The surface covered by the binder, on ATP synthase subunit delta from Bacillota, was formed by neighbouring helices and a connecting loop. It comprised a hydrophobic patch, a row of glutamates and a partly polar loop edge. The binder was a 121-residue nanobody. All structures and outcomes described here were computed predictions, and none was confirmed by experiment.

Target sequence: MTQTADRYGKVLYDLRVPAEDVEQMKAALCAAPQLVKILNDPTLTKEVKHEIIETIFPKSLHNFLKTVSDRRRCDQIDDMLESYRACVRKEKGIVAATLYCVHEPDENQKAQMEQFVRRTYGVNGVEMTVEQQPDLIGGFVLRVGDREFDWSLRGRVRQLQQRLIRR

Starting nanobody: QVQLQESGGGLVQPGGSLRLSCAASGFTFSDDVMYWVRQAPEKGLEWVSVITRKGKYTYYADSVKGRFTVSRDNAKNTLYLQMNSLKPEDAAQYYCAKFHVTSSGGVLFVRGQGTQVTVSS

Predicted structure:
Amino acid sequence: MTQTADRYGKVLYDLRVPAEDVEQMKAALCAAPQLVKILNDPTLTKEVKHEIIETIFPKSLHNFLKTVSDRRRCDQIDDMLESYRACVRKEKGIVAATLYCVHEPDENQKAQMEQFVRRTYGVNGVEMTVEQQPDLIGGFVLRVGDREFDWSLRGRVRQLQQRLIRR
Amino acid sequence: QVQLQESGGGLVQPGGSLRLSCAASGFTFSDDVMYWVRQAPEKGLEWVSVITRKGKYTYYADSVKGRFTVSRDNAKNTLYLQMNSLKPEDAAQYYCAKFHVTSSGGVLFVRGQGTQVTVSS
Repeated sequence: MTQTADRYGKVLYDLRVPAEDVEQMKAALCAAPQLVKILNDPTLTKEVKHEIIETIFPKSLHNFLKTVSDRRRCDQIDDMLESYRACVRKEKGIVAATLYCVHEPDENQKAQMEQFVRRTYGVNGVEMTVEQQPDLIGGFVLRVGDREFDWSLRGRVRQLQQRLIRR
Repeated sequence: QVQLQESGGGLVQPGGSLRLSCAASGFTFSDDVMYWVRQAPEKGLEWVSVITRKGKYTYYADSVKGRFTVSRDNAKNTLYLQMNSLKPEDAAQYYCAKFHVTSSGGVLFVRGQGTQVTVSS
């Protein structure tokens, strides 16, 4: 992802374009691969390119696409869309979590852990990554940002050892 | 339903001229940017020309610039391509075309059956 594509994606997000219009833009560019080429062609005048944009894309996107086309950035639109989607995820309160385990959790266990994160952090969604870590001996460690929730057998053994050493 | 019907192709000697026509129906012709493309055997589609909705602006591929002239008559729903000083490399199937936006928001590049232009010595 270039810095330029990231900037344009944030601008697209700030425009508050309807999500269905953004999806229509993506679909149009995928269905007509020559469209990116013609919009980036320096021999076409801006007036021709603007009319192409006006006849294909939803009105809500005309000014954005004209700017992208005038700057010959249409080949970076996929990266701009990824940046836009990152902004949408952040707005919706989606948090990343990592689950460390000896054995991968089943779907019910995964759903329960996601619900725990949503309730604990007051968020609407969780992007859960599962990583196997055999030295846990058993159970789970859930990391969300800087916090860990240790339900592993390793953690229980450490806690017991700590109690014995202190007294 | 979008319909495009090309005509006016044929056999011509090098240096000769042809005028292609494209009759359009099934959409509001004056609301669309129109295109001429061509395809020679075993080659991909090549852009030839583009004309804006009211005909105010035009574009030509470098290979045809100065020899070909695109025009439209919105009252007759007809697109034209005047081809002068034809060369053997201009021989191809010629299509008029447009981007069509479907009711689901998809985009298709729609063309007619085409008309054959053959340039022989």

Residues were numbered sequentially along each chain, without an antibody scheme. In the starting model, the nanobody's CDR3 lay over target Ala28, Ala32, Leu35 and Ile56, while CDR1 met Glu51 and Ile52. CDR2 reached from Thr43 to Thr55 of the target, and framework Trp47 rested on target Ile38. Each variant was made from the best design so far, termed the incumbent, and compared with it.

## Variant 1: Y59F

Y59F removed the hydroxyl from CDR2 Tyr59, which lay against target Thr43 and Leu44. The predicted outcome was a loss of binding, and the starting design was retained. No reliable pose was obtained, but the nature of the mutation suggested that a hydroxyl was useful beside this partly polar loop.

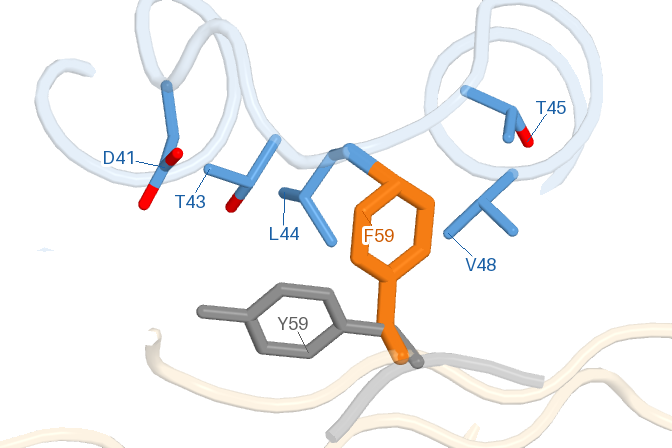
Y59F is shown with the old side chain in gray, the new one in orange, and target Asp41, Thr43, Leu44, Thr45 and Val48 in blue. Only one of the repeated predictions is pictured each time, with dashes for its possible hydrogen bonds; the text counts only contacts that most of the models share.

## Variant 2: Y57H

Y57H placed a smaller ring at CDR2 Tyr57, which contacted target Glu47. In terms of modelled binding, it was an improvement, and the variant became the incumbent. His57 still rested against Glu47. An imidazole may have suited the acidic neighbour better, although no new contact accounted for the gain.

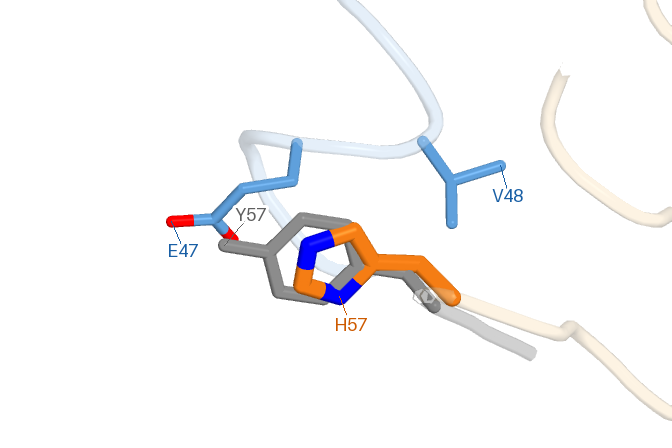
Y57H is shown beside target Glu47 and Val48.

## Variant 3: R53K

R53K exchanged one positive side chain for another in CDR2. Arg53 formed salt bridges with target Glu51 and Glu54, made a backbone hydrogen bond to Glu51, and lay along Glu51 and Thr55. Computed binding worsened sharply, and the mutation was discarded. The variant could not be placed with confidence. Charge alone appeared insufficient, perhaps because lysine lacked the reach and broad guanidinium group needed to span the glutamates.

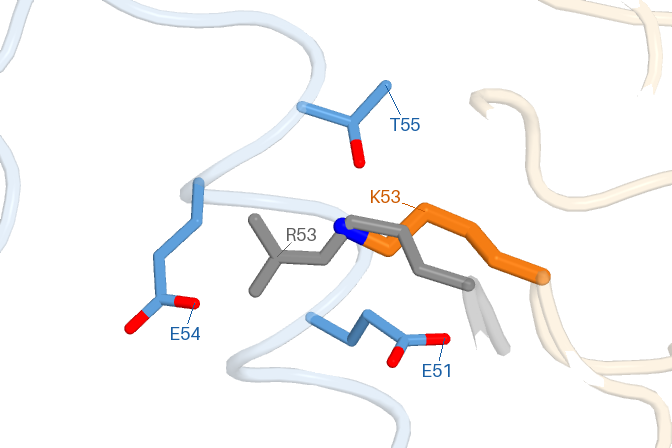
R53K is shown with target Glu51, Glu54 and Thr55.

## Variant 4: V107F

V107F enlarged CDR3 Val107, which sat against target Ala28 and Ile56. The variant was predicted to bind far worse and was dropped. Its pose was uncertain, but a phenyl ring was plausibly too large for a hydrophobic site that accommodated valine.

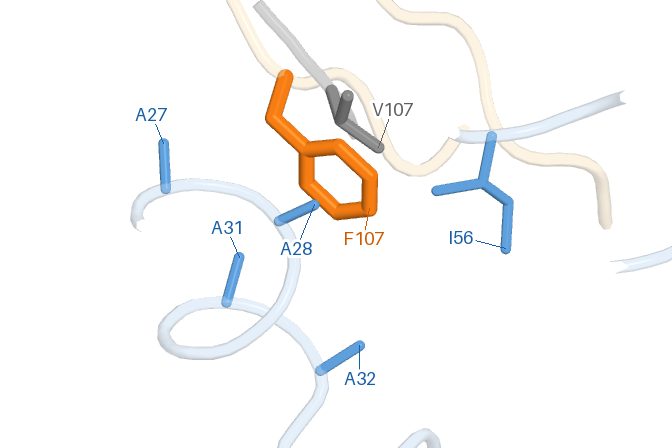
V107F is shown with target Ala27, Ala28, Ala31, Ala32 and Ile56.

## Variant 5: T58H

T58H introduced a ring at CDR2 Thr58, which only grazed target Val48. The mutation hurt predicted binding and was not kept. His58 made the same marginal contact, so the interface offered no explanation. The β-branched threonine may have better supported the local strand.

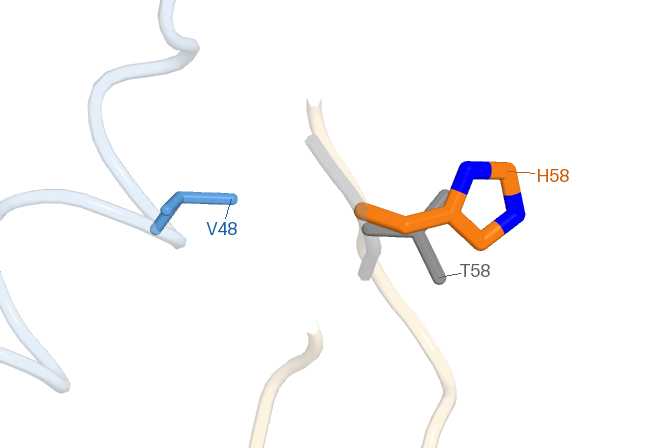
T58H is shown near target Val48.

## Variant 6: V50I and F99L

V50I lengthened CDR2 Val50, which contacted target Val48, and F99L removed the ring of CDR3 Phe99, which contacted target Ala32 and Ile56. The computed outcome was a loss of binding, and neither mutation was retained. Ile50 only brushed Leu44 and Val48, while Leu99 kept Ile56 but lost Ala32. Packing seemed poorer at both positions, although their contributions could not be separated.

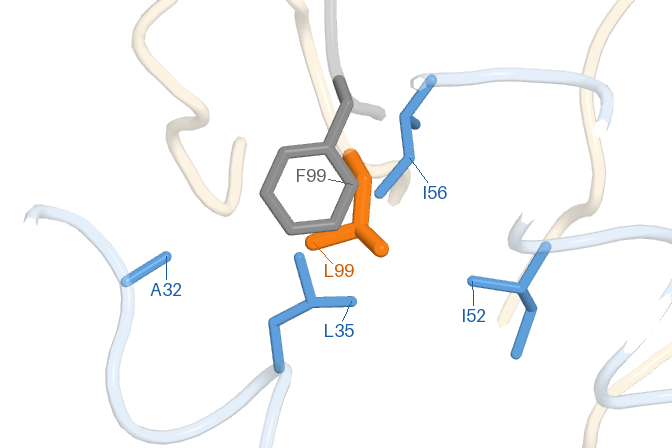
F99L is shown with target Ala32, Leu35, Ile52 and Ile56.

## Variant 7: T58M

T58M put a long, flexible side chain in place of nanobody Thr58, at the fringe of target Val48. For predicted binding, this was a step backward, and threonine stayed. Met58 engaged Val48 no more closely. As with histidine, the cost may have arisen within the nanobody's own strand.

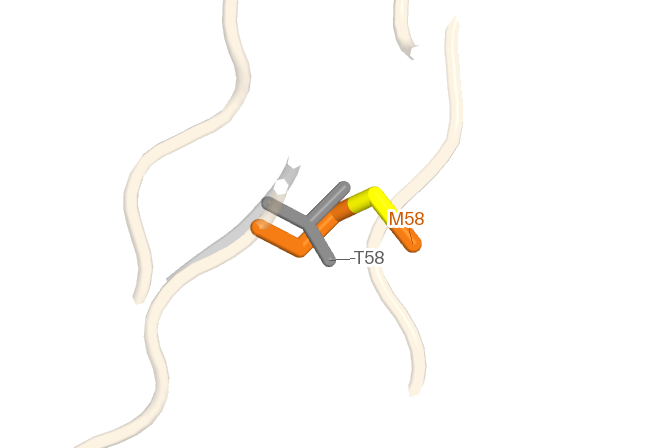
T58M is shown with no target residue near enough to be drawn.

## Variant 8: V33K and R53H

V33K added a charge at CDR1 Val33, which lay against target Glu51 and Ile52, while R53H replaced the arginine paired with target Glu51 and Glu54. Modelled binding worsened greatly, and the pair was rejected. No dependable pose emerged. Histidine was probably too short to bridge the glutamates, and lysine may have fitted poorly beside Ile52, but neither effect was isolated.

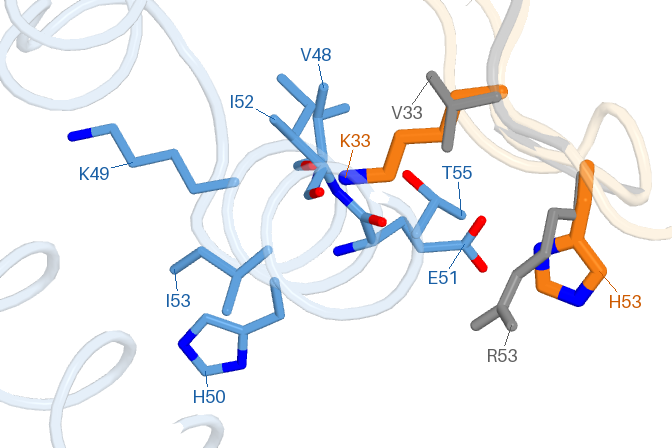
The V33K and R53H variant is laid onto the earlier design's pose, with target residues including Val48, Glu51, Ile52 and Thr55.

## Variant 9: G105Y

G105Y added an aromatic side chain at CDR3 Gly105, which made only glancing contact with target Gln24. The variant was expected to bind about as well as the incumbent and was not adopted. It was modelled in a different pose, with Tyr105 lightly touching target Phe116 and Trp151. The result therefore did not establish that tyrosine was tolerated in the original arrangement.

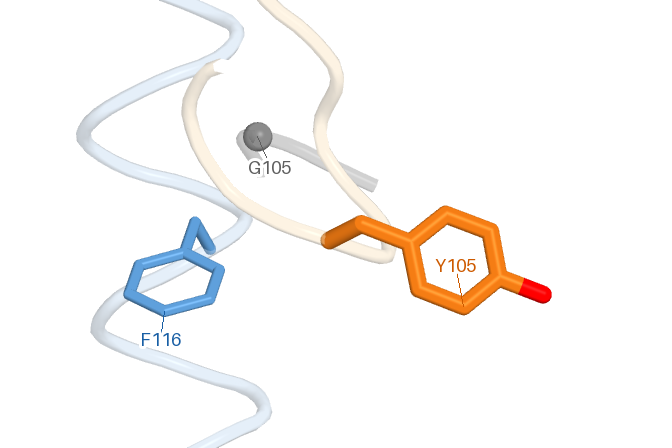
G105Y is shown near target Phe116, with the old binder laid onto the new pose.

## Variant 10: T52W

T52W placed an indole at CDR2 Thr52, which was nestled against target Val48 and Glu51. The mutation severely hurt predicted binding and was discarded. The complex could not be modelled reliably. Threonine probably lay too close to the target helix to leave room for so large a replacement.

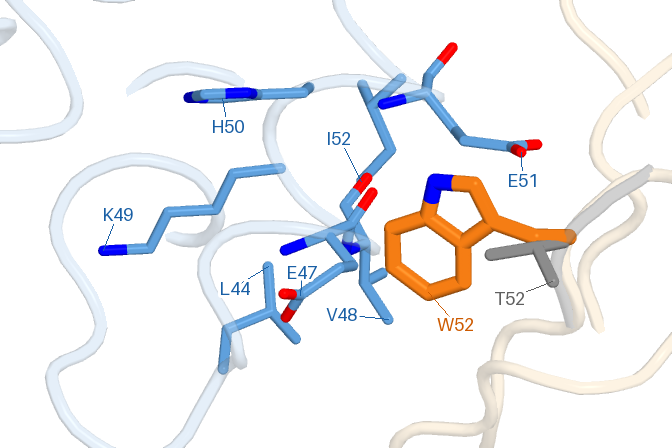
The T52W variant is laid onto the earlier design's pose, with target residues including Glu47, Val48, Glu51 and Ile52.

## Variant 11: Y59S and L108T

Y59S shortened CDR2 Tyr59, which in the incumbent hydrogen-bonded to target Asp41 and rested on Leu44. L108T altered CDR3 Leu108, which had no consistent target contact. The predicted outcome was a large gain in binding, and both mutations joined Y57H in the new incumbent.

Ser59 kept the Leu44 contact and hydrogen-bonded to the backbone of target Thr45. Nanobody Trp47 left target Gln34, gaining a hydrogen bond to Asp41 and contact with Leu44, and nanobody Phe99 reached target Ile38. A smaller hydroxyl-bearing residue may have let the target loop settle closer, but a contribution from L108T could not be excluded.

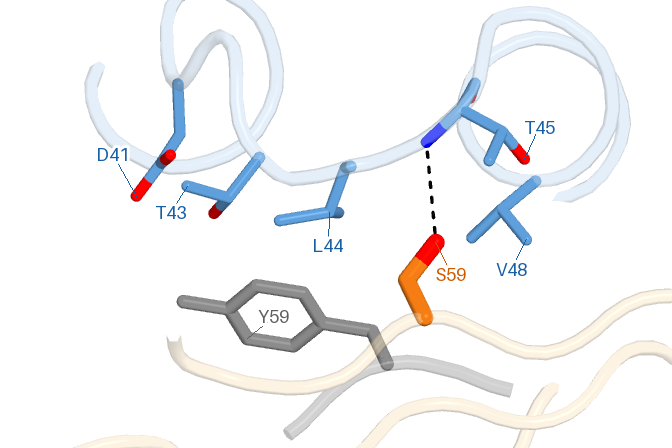
Y59S is shown with target Asp41, Thr43, Leu44, Thr45 and Val48.

## Variant 12: T58Q

T58Q introduced an amide at nanobody Thr58, which now skirted target Thr45 and Val48. In computed binding, it was neither a gain nor a loss, and the incumbent stood. Gln58 remained peripheral to the same residues, while nanobody Tyr35 gained contact with target Ile38. Any structural preference for threonine was thus not absolute, at least in this background, and the contacts did not clearly explain why glutamine was tolerated.

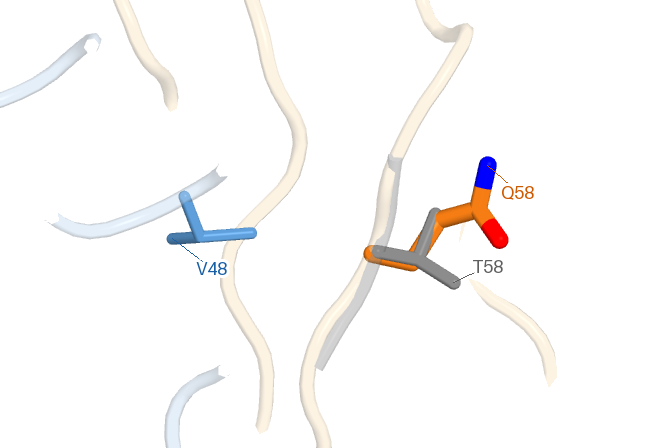
T58Q is shown near target Val48.

## Variant 13: T52H

T52H put an imidazole where nanobody Thr52 met target Val48 and Glu51. Predicted binding fell steeply, and threonine was retained. No trustworthy pose was available. Together with the tryptophan result, this suggested that the site had little room for a ring, even a modest and polar one.

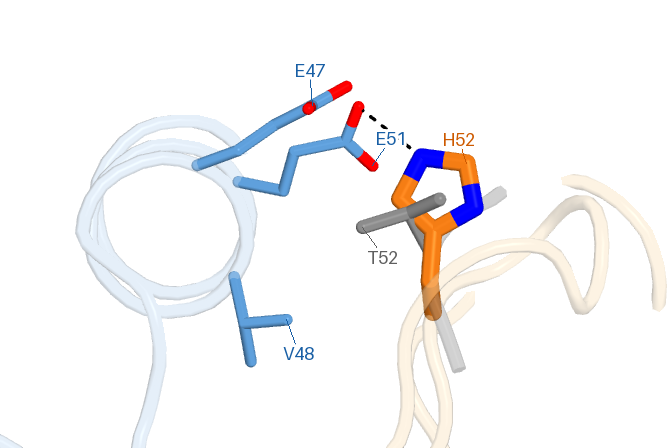
T52H is shown with target Glu47, Val48 and Glu51.

## Variant 14: Y35W

Y35W enlarged the aromatic side chain of CDR1 Tyr35, which rested on target Ile52. The variant was predicted to bind better and became the incumbent. Trp35 contacted both Ile38 and Ile52, and nanobody Val50 gained contact with target Leu44. The broader indole probably covered the hydrophobic surface between the helices more completely.

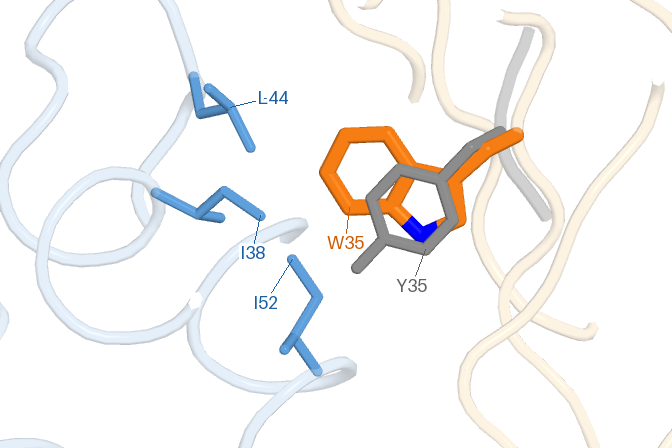
Y35W is shown with target Ile38, Leu44 and Ile52.

## Variant 15: F109K

F109K substituted a charged side chain for CDR3 Phe109, which scarcely reached target Gln34. It left modelled binding essentially unchanged and was not carried forward. Lys109 touched Gln34 just as lightly, consistent with a rim position that contributed little.

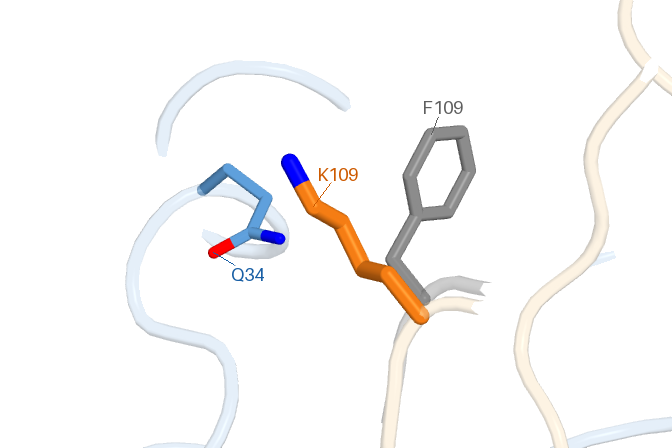
F109K is shown near target Gln34.

## Variant 16: S59L

S59L placed a hydrophobic side chain at nanobody Ser59, which contacted target Leu44 and hydrogen-bonded to the Thr45 backbone. The computed outcome was a large loss of binding, and serine was kept. Leu59 lay against Leu44 and Val48 without the hydrogen bond, while nanobody Trp47 and Val50 lost contact with target Thr43 and Leu44, respectively. As with phenylalanine, the missing hydroxyl probably mattered, and the added bulk may have displaced the loop.

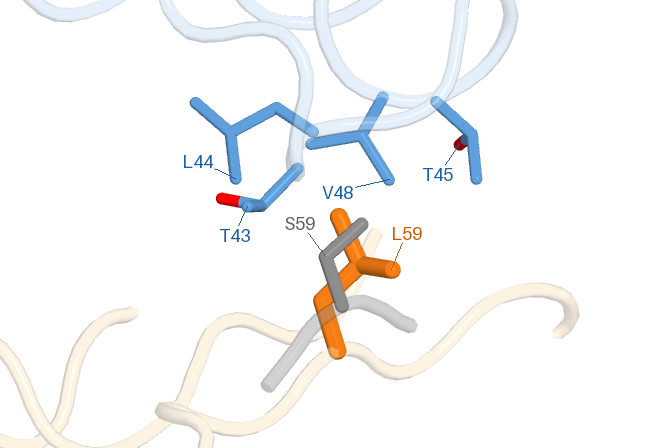
S59L is shown with target Thr43, Leu44, Thr45 and Val48.

## Final design and target preferences

The best design overall was variant 14, carrying Y35W, Y57H, Y59S and L108T. It was predicted to bind far better than the starting nanobody, and its interface was modelled with confidence.

Final nanobody: QVQLQESGGGLVQPGGSLRLSCAASGFTFSDDVMWWVRQAPEKGLEWVSVITRKGKHTSYADSVKGRFTVSRDNAKNTLYLQMNSLKPEDAAQYYCAKFHVTSSGGVTFVRGQGTQVTVSS

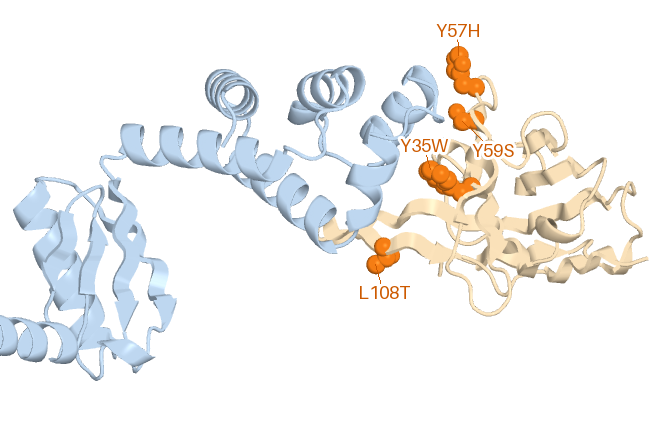
The whole final complex is shown with the target in pale blue, the binder in pale orange and the side chains that differ from the start as orange spheres.

Over the hydrophobic patch, the predictions favored nonpolar side chains matched to the available space. Nanobody Trp35 spanned target Ile38 and Ile52, and Phe99 covered target Gln34, Leu35, Ile38 and Ile56. Compact valines at nanobody positions 33, 50, 101 and 107 completed the packing.

Along the acidic helix, they favored arginine at nanobody position 53 to bridge target Glu51 and Glu54, histidine at 57 beside target Glu47, and a small threonine at 52. At the target loop, the preferred design had serine at 59, introduced together with Thr108, bonding to the target Thr45 backbone, while framework Trp47 lay against target Thr43 and Leu44.

The predictions disfavored rings at nanobody positions 52 and 107, lysine at 53, and residues without a hydroxyl at 59, as well as V50I with F99L and V33K with R53H. The mutations tried at peripheral positions 58, 105 and 109 offered no predicted gain, and histidine or methionine at 58 carried a cost.